Mutating a nanobody against a minor tail protein

The target is a minor tail protein, with this sequence: MTILAKFEKQPADVQDYNIDYNEWLAGLEDTAPGPATPTNMRVVAEAGITVDRYTLVQGVATVWLSGGTDGQSYKVTVTVTTVGGRTKQAEIKVKVKEY

The starting nanobody, numbered sequentially along its chain, is: QVQLVESGGGLVQAGGSLRLSCAASGRTSSIFAMGWFRQAQGKEREFVATIIWIFDTTYYTNSVKGRFTISRDDATNTVYLQMNSLKPEDTAIYYCAANTDEKDGDVRDEKYYDYWGQGTQVTVSS

Predicted starting complex, target first:
Amino acid sequence: MTILAKFEKQPADVQDYNIDYNEWLAGLEDTAPGPATPTNMRVVAEAGITVDRYTLVQGVATVWLSGGTDGQSYKVTVTVTTVGGRTKQAEIKVKVKEY
Amino acid sequence: QVQLVESGGGLVQAGGSLRLSCAASGRTSSIFAMGWFRQAQGKEREFVATIIWIFDTTYYTNSVKGRFTISRDDATNTVYLQMNSLKPEDTAIYYCAANTDEKDGDVRDEKYYDYWGQGTQVTVSS
């Protein structure tokens, strides 16, 4: 488990969050020499916040989150797997705050 | 804890086929990757094939691509290795392996796997 990132959102907002895997990918070889190629992504969020959609483009994972209760923090775990089977988890923490 | 039981090994002529099975029991809901390694007499254990359960994504060592197919059955927590066009070089003890929970690493590396079956012998005669 690496890198905990912390973000804030309002309860009514749908907000995107980015995790950049490229430093990790650059240090890996998949099935051939050269940087690893990402292929799969899984997003797991604590109850109370909704994962609306997610993408993985050029080594950057983007997760759109909605919901949550004012004053509460939620953990979202993002797992990426490469074409060669290399696997990395990242964790973000989202605090919901109403203004 | 996960327990793994292999079956389906045996003696077969070159060019023949066999299907190995590995049934998982115990805390199977936490399985992330499950696959097969093999060890020929006098050699190190080597990666054969694995499947990442939640992604249904398969990985094969180069020497078996196009001949072996790994598959799974969620209902029975069982992984299969269909081995076609068998060669004498495929002779080995085949071990089922599983890892639980998502963790950093390489699913083709035997060190990724915490749980191992007892092995089943596959012998391919010329």

All structures here are modeled, and every statement about binding is a prediction from a scored interface, not a measurement.

The first mutant, Y112F in CDR3, is expected to be a weaker binder. Tyr112 only grazes target Thr87, yet without its hydroxyl the nanobody cannot be placed reliably. So faint a contact does not explain the loss.

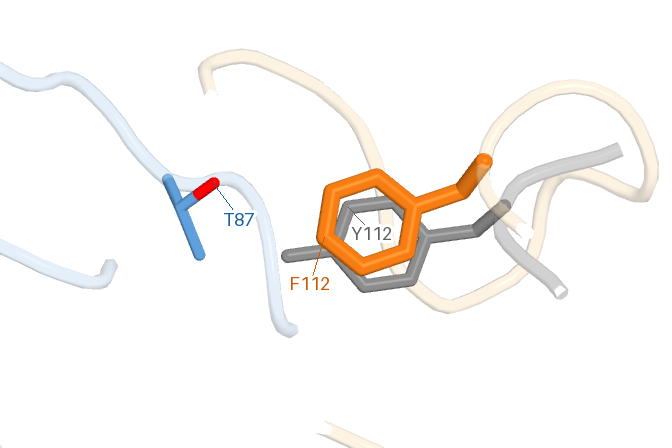
Y112F beside target Thr87, with the old side chain gray, the new one orange and target residues blue. The close-ups each come from a single predicted structure, whose polar contacts are dashed; the text follows the consensus of the predictions, so the two can differ.

With F55T in CDR2, predicted binding is sharply reduced. Phe55 lies across target Asn40, Met41, Arg42 and Thr81, and the mutant has no dependable binding mode. Threonine is probably too small to cover this stretch of strand surface.

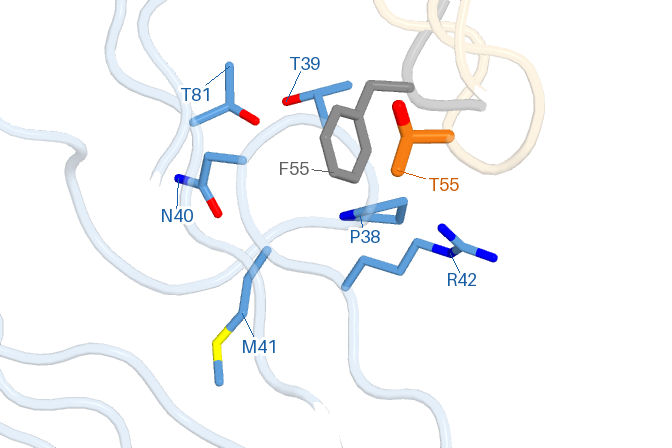
F55T with target Asn40, Met41, Arg42 and Thr81.

Combining E102W and R108N in CDR3 gives a mutant that comes out far behind in the prediction. Glu102 forms a salt bridge with target Arg42 and a hydrogen bond to Thr79, while the nanobody's Arg108 hydrogen-bonds to the backbone of target Gly84. The mutant's placement is uncertain, and either mutation could be responsible.

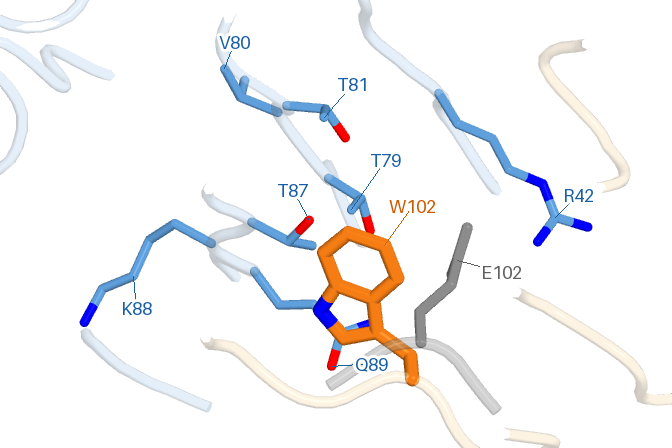
E102W, laid onto the earlier design's pose, near target Arg42, Thr79 and Gln89.

E102G is expected to be a much stronger binder and becomes the running best. The glutamate's links to target Arg42 and Thr79 disappear, but the backbones of Gly102 and its neighbor Asp101 now hydrogen-bond to target Gln89, and Phe32 of CDR1 settles against target Arg42 and Thr79. Glycine seems to make room for the ring and let the loop approach more closely. That apparently outweighs the salt bridge, along with the packing lost between Ile52 and target Thr81 and between Arg108 and target Gly84.

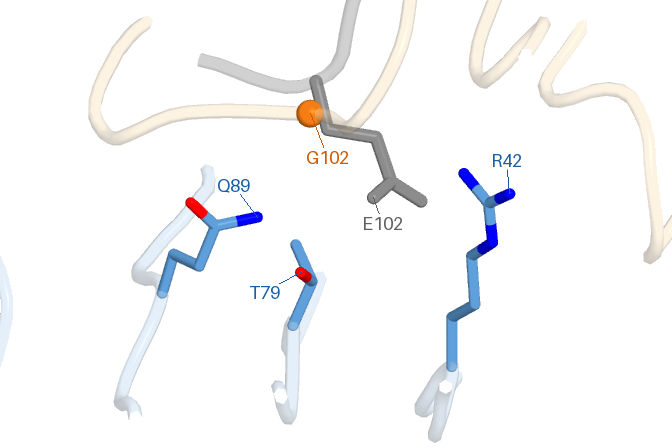
E102G with target Arg42, Thr79 and Gln89.

On this new background, F55E is inferior by the score. Where the phenylalanine spans target Asn40 through Arg42, glutamate touches only Asn40. It makes no salt bridge with the nearby arginine, suggesting that this site values surface coverage over complementary charge.

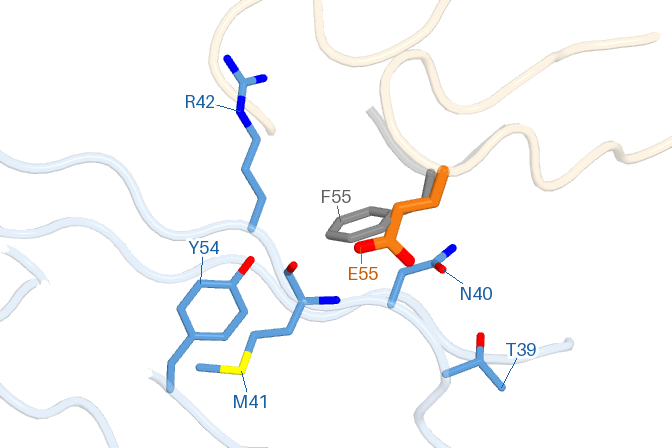
F55E with target Thr39, Asn40, Met41 and Arg42.

Predicted binding is greatly reduced by D104N in CDR3. Asp104 forms a salt bridge with target Lys88, rests against Met1 and hydrogen-bonds to the backbones of Met1 and Gln89. Asparagine keeps the Gln89 bond and still touches Lys88, but loses the salt bridge and the hold on Met1. The two side chains are almost the same shape, so the negative charge is probably what matters.

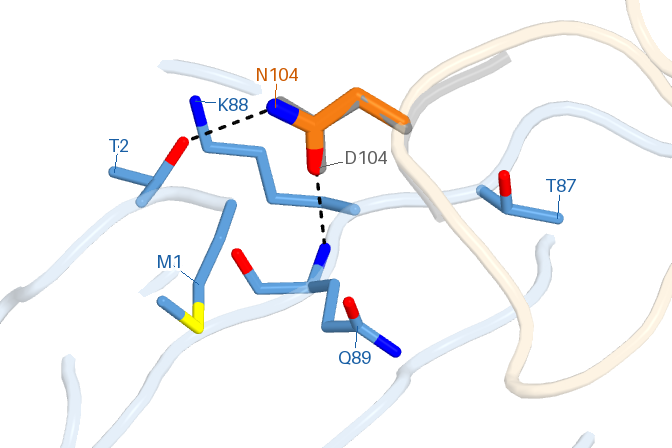
D104N with target Met1, Lys88 and Gln89.

The double mutant T57A and D104S is likewise expected to be a much weaker binder, and its position on the target is unresolved. Alanine cannot make the hydrogen bond from Thr57 in CDR2 to target Asn40, and serine has no charge to offer target Lys88. This fits the asparagine result, though the two losses cannot be separated.

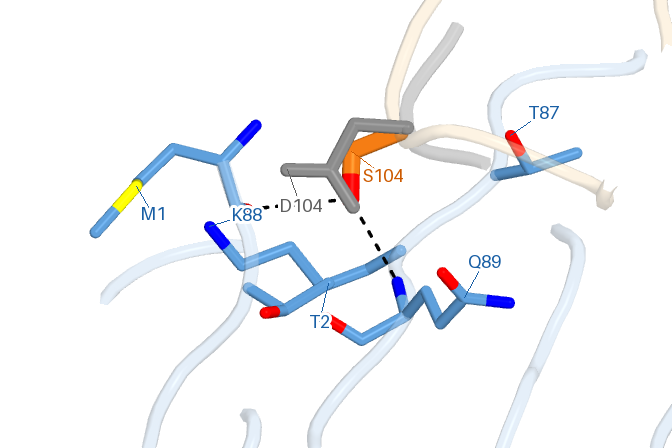
D104S with target Met1, Thr2, Lys88 and Gln89.

G102Q with Y112Q comes out far behind, without a trustworthy modeled complex. In the running best, the Gly102 backbone bonds to target Gln89, and Tyr112 now both leans on target Thr87 and hydrogen-bonds to it. Restoring a long side chain at the former or removing the ring at the latter could each do harm.

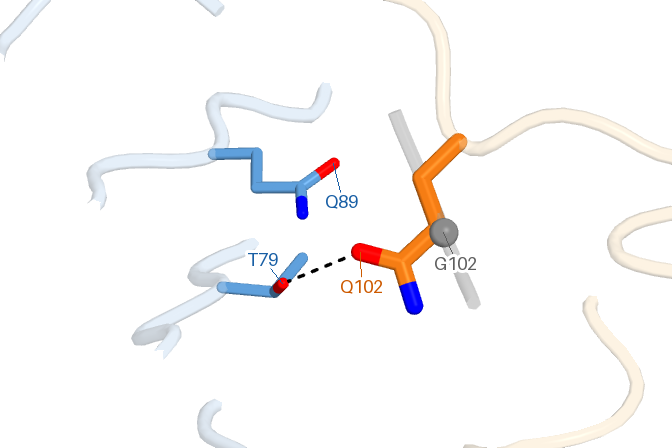
G102Q near target Thr79 and Gln89.

G105K is markedly inferior by the score. Gly105 in CDR3 pairs backbone to backbone with target Thr87, much as adjacent strands do in a sheet. The lysine mutant cannot be docked with confidence, perhaps because this close pairing needs glycine's small size or conformational freedom.

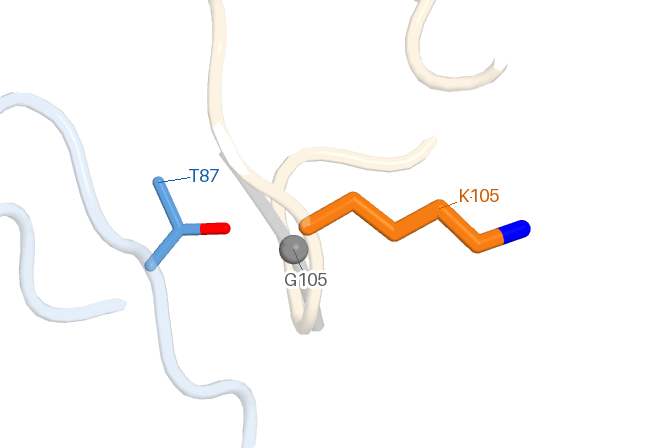
G105K, laid onto the earlier design's pose, beside target Thr87.

For Y112L, predicted binding is again heavily reduced, and no convincing arrangement emerges. Leucine has neither the flat ring nor the hydroxyl that tyrosine presents to target Thr87, so hydrophobic bulk alone appears insufficient.

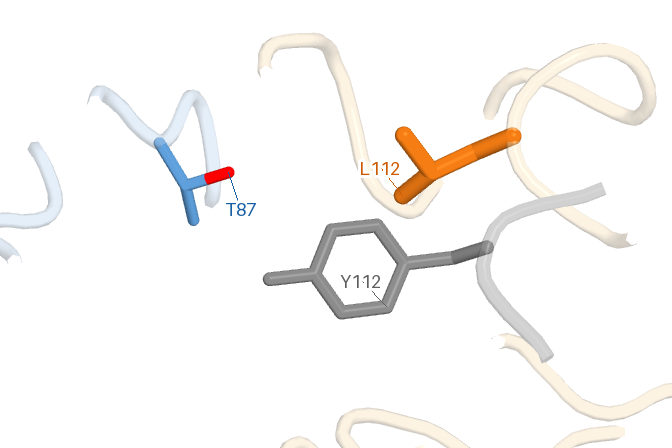
Y112L beside target Thr87.

R108L is expected to be a far weaker binder. Arg108 lies against target Pro33 and hydrogen-bonds to the backbone of Gly84, both in loops. A leucine side chain cannot donate such a bond, which may be why the mutant finds no clear seat on the target.

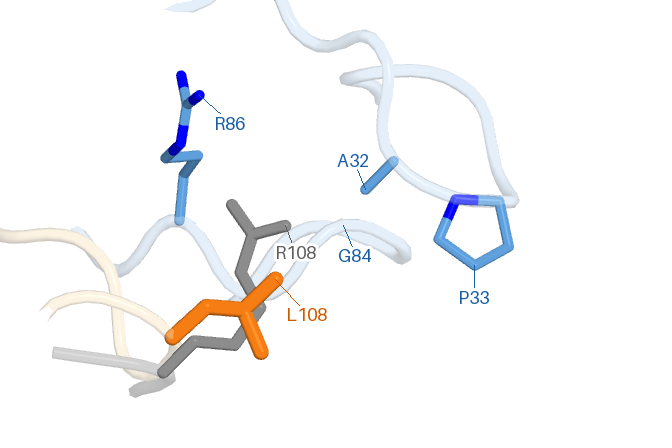
R108L with target Pro33, Gly84 and Arg86.

F32Y in CDR1 comes out behind the running best. The ring stays against target Arg42 and Thr79 and gains a hydrogen bond to Thr81, but loses contact with Thr87. Accommodating the hydroxyl may shift the ring at a cost that the new bond does not repay.

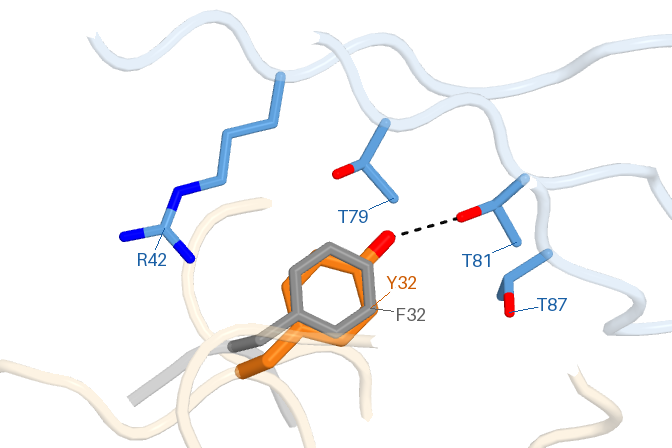
F32Y with target Arg42, Thr79, Thr81 and Thr87.

Together, F55M and R108F leave predicted binding much reduced. Met55 reaches only target Asn40, and Phe108 keeps the contact with target Pro33 but not the bond to Gly84. Elsewhere, Tyr59 loses its packing against target Gly84, and Lys103 and Gly105 lose backbone hydrogen bonds to target Thr87. The interface seems to loosen broadly, though neither mutation can be singled out.

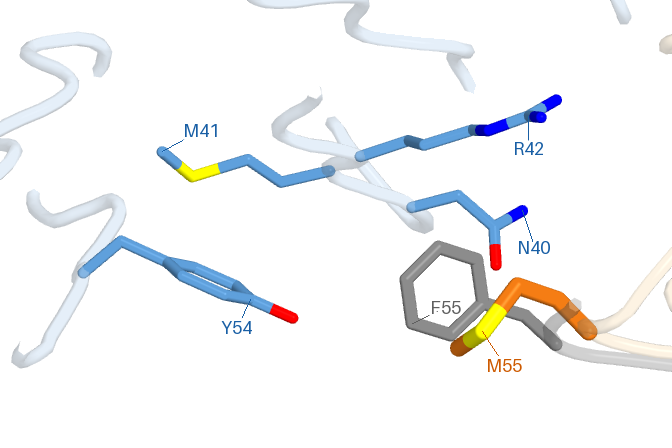
F55M with target Asn40, Met41 and Arg42.

The CDR2 pair I52L and I54Y is superior by the score, and joins E102G in the running best. Ile52 has no steady contact at this stage, whereas Leu52 reaches target Thr81. Tyr54 rests against target Arg42 as the isoleucine did, and an aromatic face is a plausible partner for arginine. Either mutation, or both, could supply the gain.

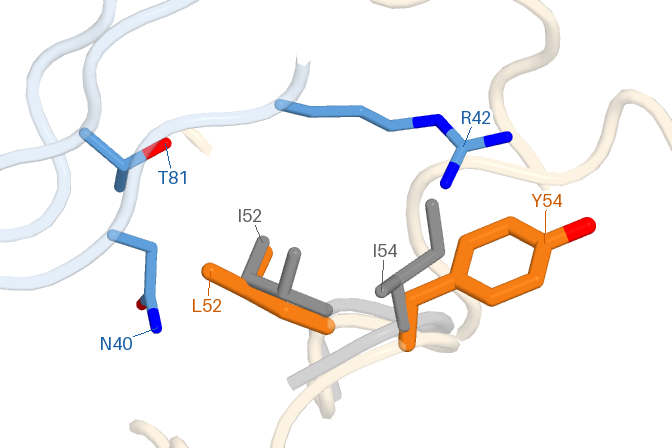
I52L and I54Y with target Asn40, Arg42 and Thr81.

F55W combined with G105E is expected to be a much weaker binder, with no reliable docking. Tryptophan enlarges the ring that covers target Asn40 through Arg42, and glutamate adds a side chain where the nanobody's backbone pairs with target Thr87. The lysine result makes position 105 suspect, but tryptophan's own effect remains unknown.

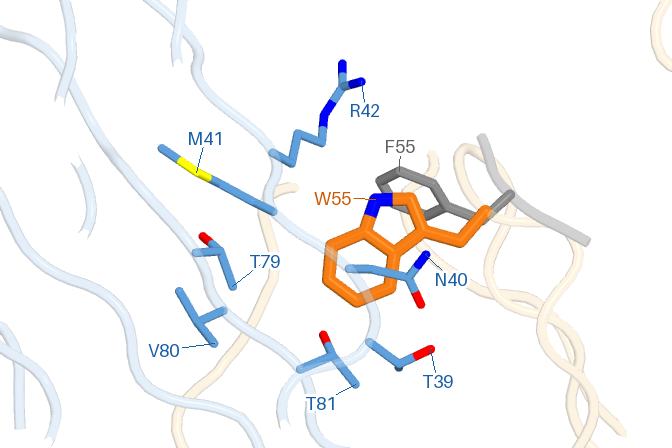
F55W, laid onto the earlier design's pose, near target Asn40, Met41, Arg42 and Thr81.

When Y112F is made in the current running best, predicted binding is essentially unchanged, so the tyrosine stays. Phenylalanine gives up the hydrogen bond to target Thr87 but keeps the packing. The ring appears sufficient here, whereas the same mutation hurt the starting design, so the value of the hydroxyl seems to depend on the surrounding interface.

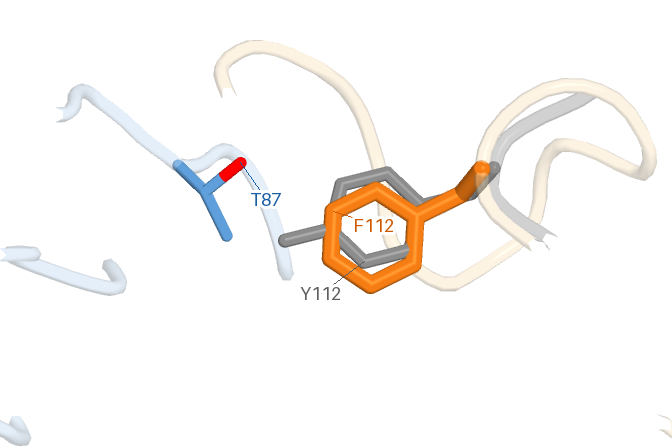
Y112F next to target Thr87.

F32I falls far behind in the prediction. Phe32 covers target Arg42 and Thr79, and with isoleucine the complex is no longer well defined. A shorter, branched side chain probably cannot fill the space as the flat ring does.

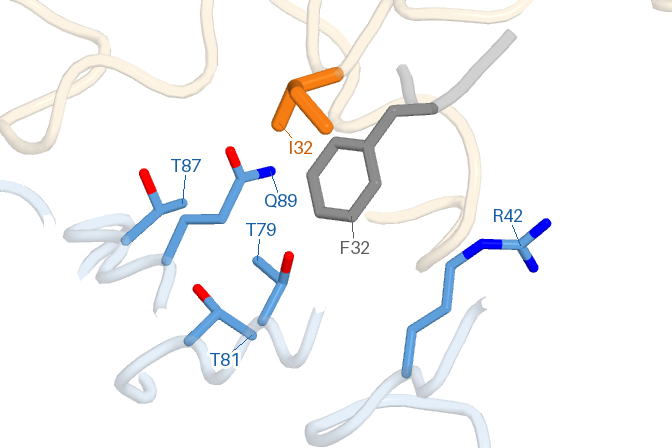
F32I with target Arg42, Thr79 and Thr81.

The mutant carrying Y59T and Y112H is greatly inferior by the score, and its orientation is uncertain. Tyr59 in CDR2 hydrogen-bonds to the backbone of target Thr82 and lies over Gly84 and Gly85, a reach threonine is unlikely to match. Histidine puts a smaller, more polar ring by target Thr87, and either change may contribute.

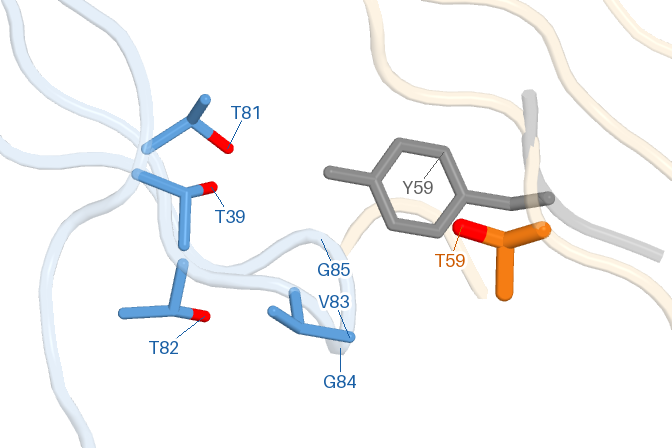
Y59T with target Thr82, Gly84 and Gly85.

With G105Q and D106Y, predicted binding is severely reduced and the model offers no firm placement. Another side chain replaces the glycine paired with target Thr87, while Asp106, which sits against target Arg86, exchanges its complementary charge for a bulky ring. The result agrees with a need for glycine at 105 but does not isolate it.

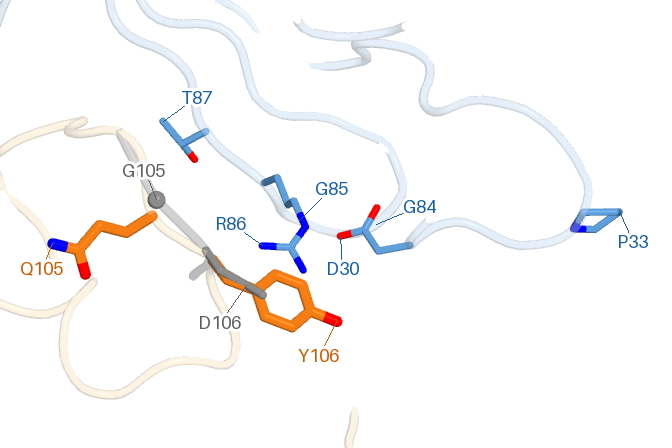
G105Q and D106Y with target Gly85, Arg86 and Thr87.

The best design overall carries I52L, I54Y and E102G. It is expected to be a much stronger binder than the start, although the modeled interface is only moderately confident.

Its sequence is: QVQLVESGGGLVQAGGSLRLSCAASGRTSSIFAMGWFRQAQGKEREFVATILWYFDTTYYTNSVKGRFTISRDDATNTVYLQMNSLKPEDTAIYYCAANTDGKDGDVRDEKYYDYWGQGTQVTVSS

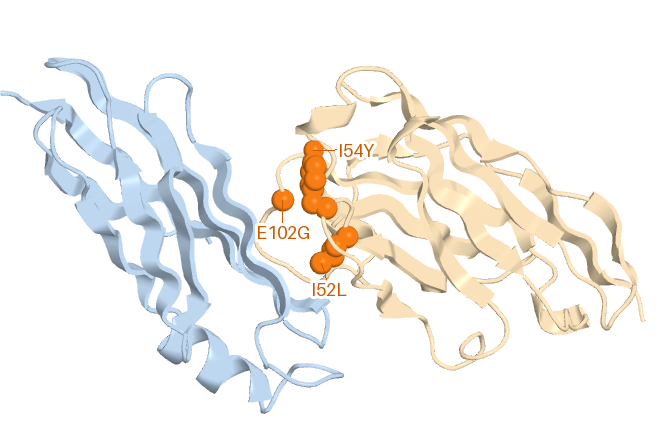
The whole final complex, with the target pale blue, the nanobody pale orange and the side chains that differ from the start as orange spheres.

The predictions favor a binder whose CDR3 backbone runs closely along the target strand from Gly85 to Gln89. On the nanobody, that means glycine at 102 and 105, with Val107 continuing the backbone pairing. Aspartate is preferred at 104, facing target Lys88, and arginine at 108, reaching the backbone of target Gly84.

Beside that strand, the predictions favor aromatic cover from the nanobody: Phe32 over target Arg42 and Thr79, Phe55 over target Asn40 through Arg42, and tyrosine or, in the improved design, phenylalanine at 112 against target Thr87. Leu52 and Tyr54 are favored as a pair, facing target Thr81 and Arg42. Thr57, Tyr59 and Asp106 make contacts that seem worth keeping, though none was mutated alone.

The changes to avoid, by these predictions, are long side chains at the two glycines, loss of the charge at 104, a hydrophobic substitute at 108, and non-aromatic replacements at 32, 55 or 112. An extra hydrogen bond or salt bridge is not automatically a gain, since this target appears to reward a close fit more.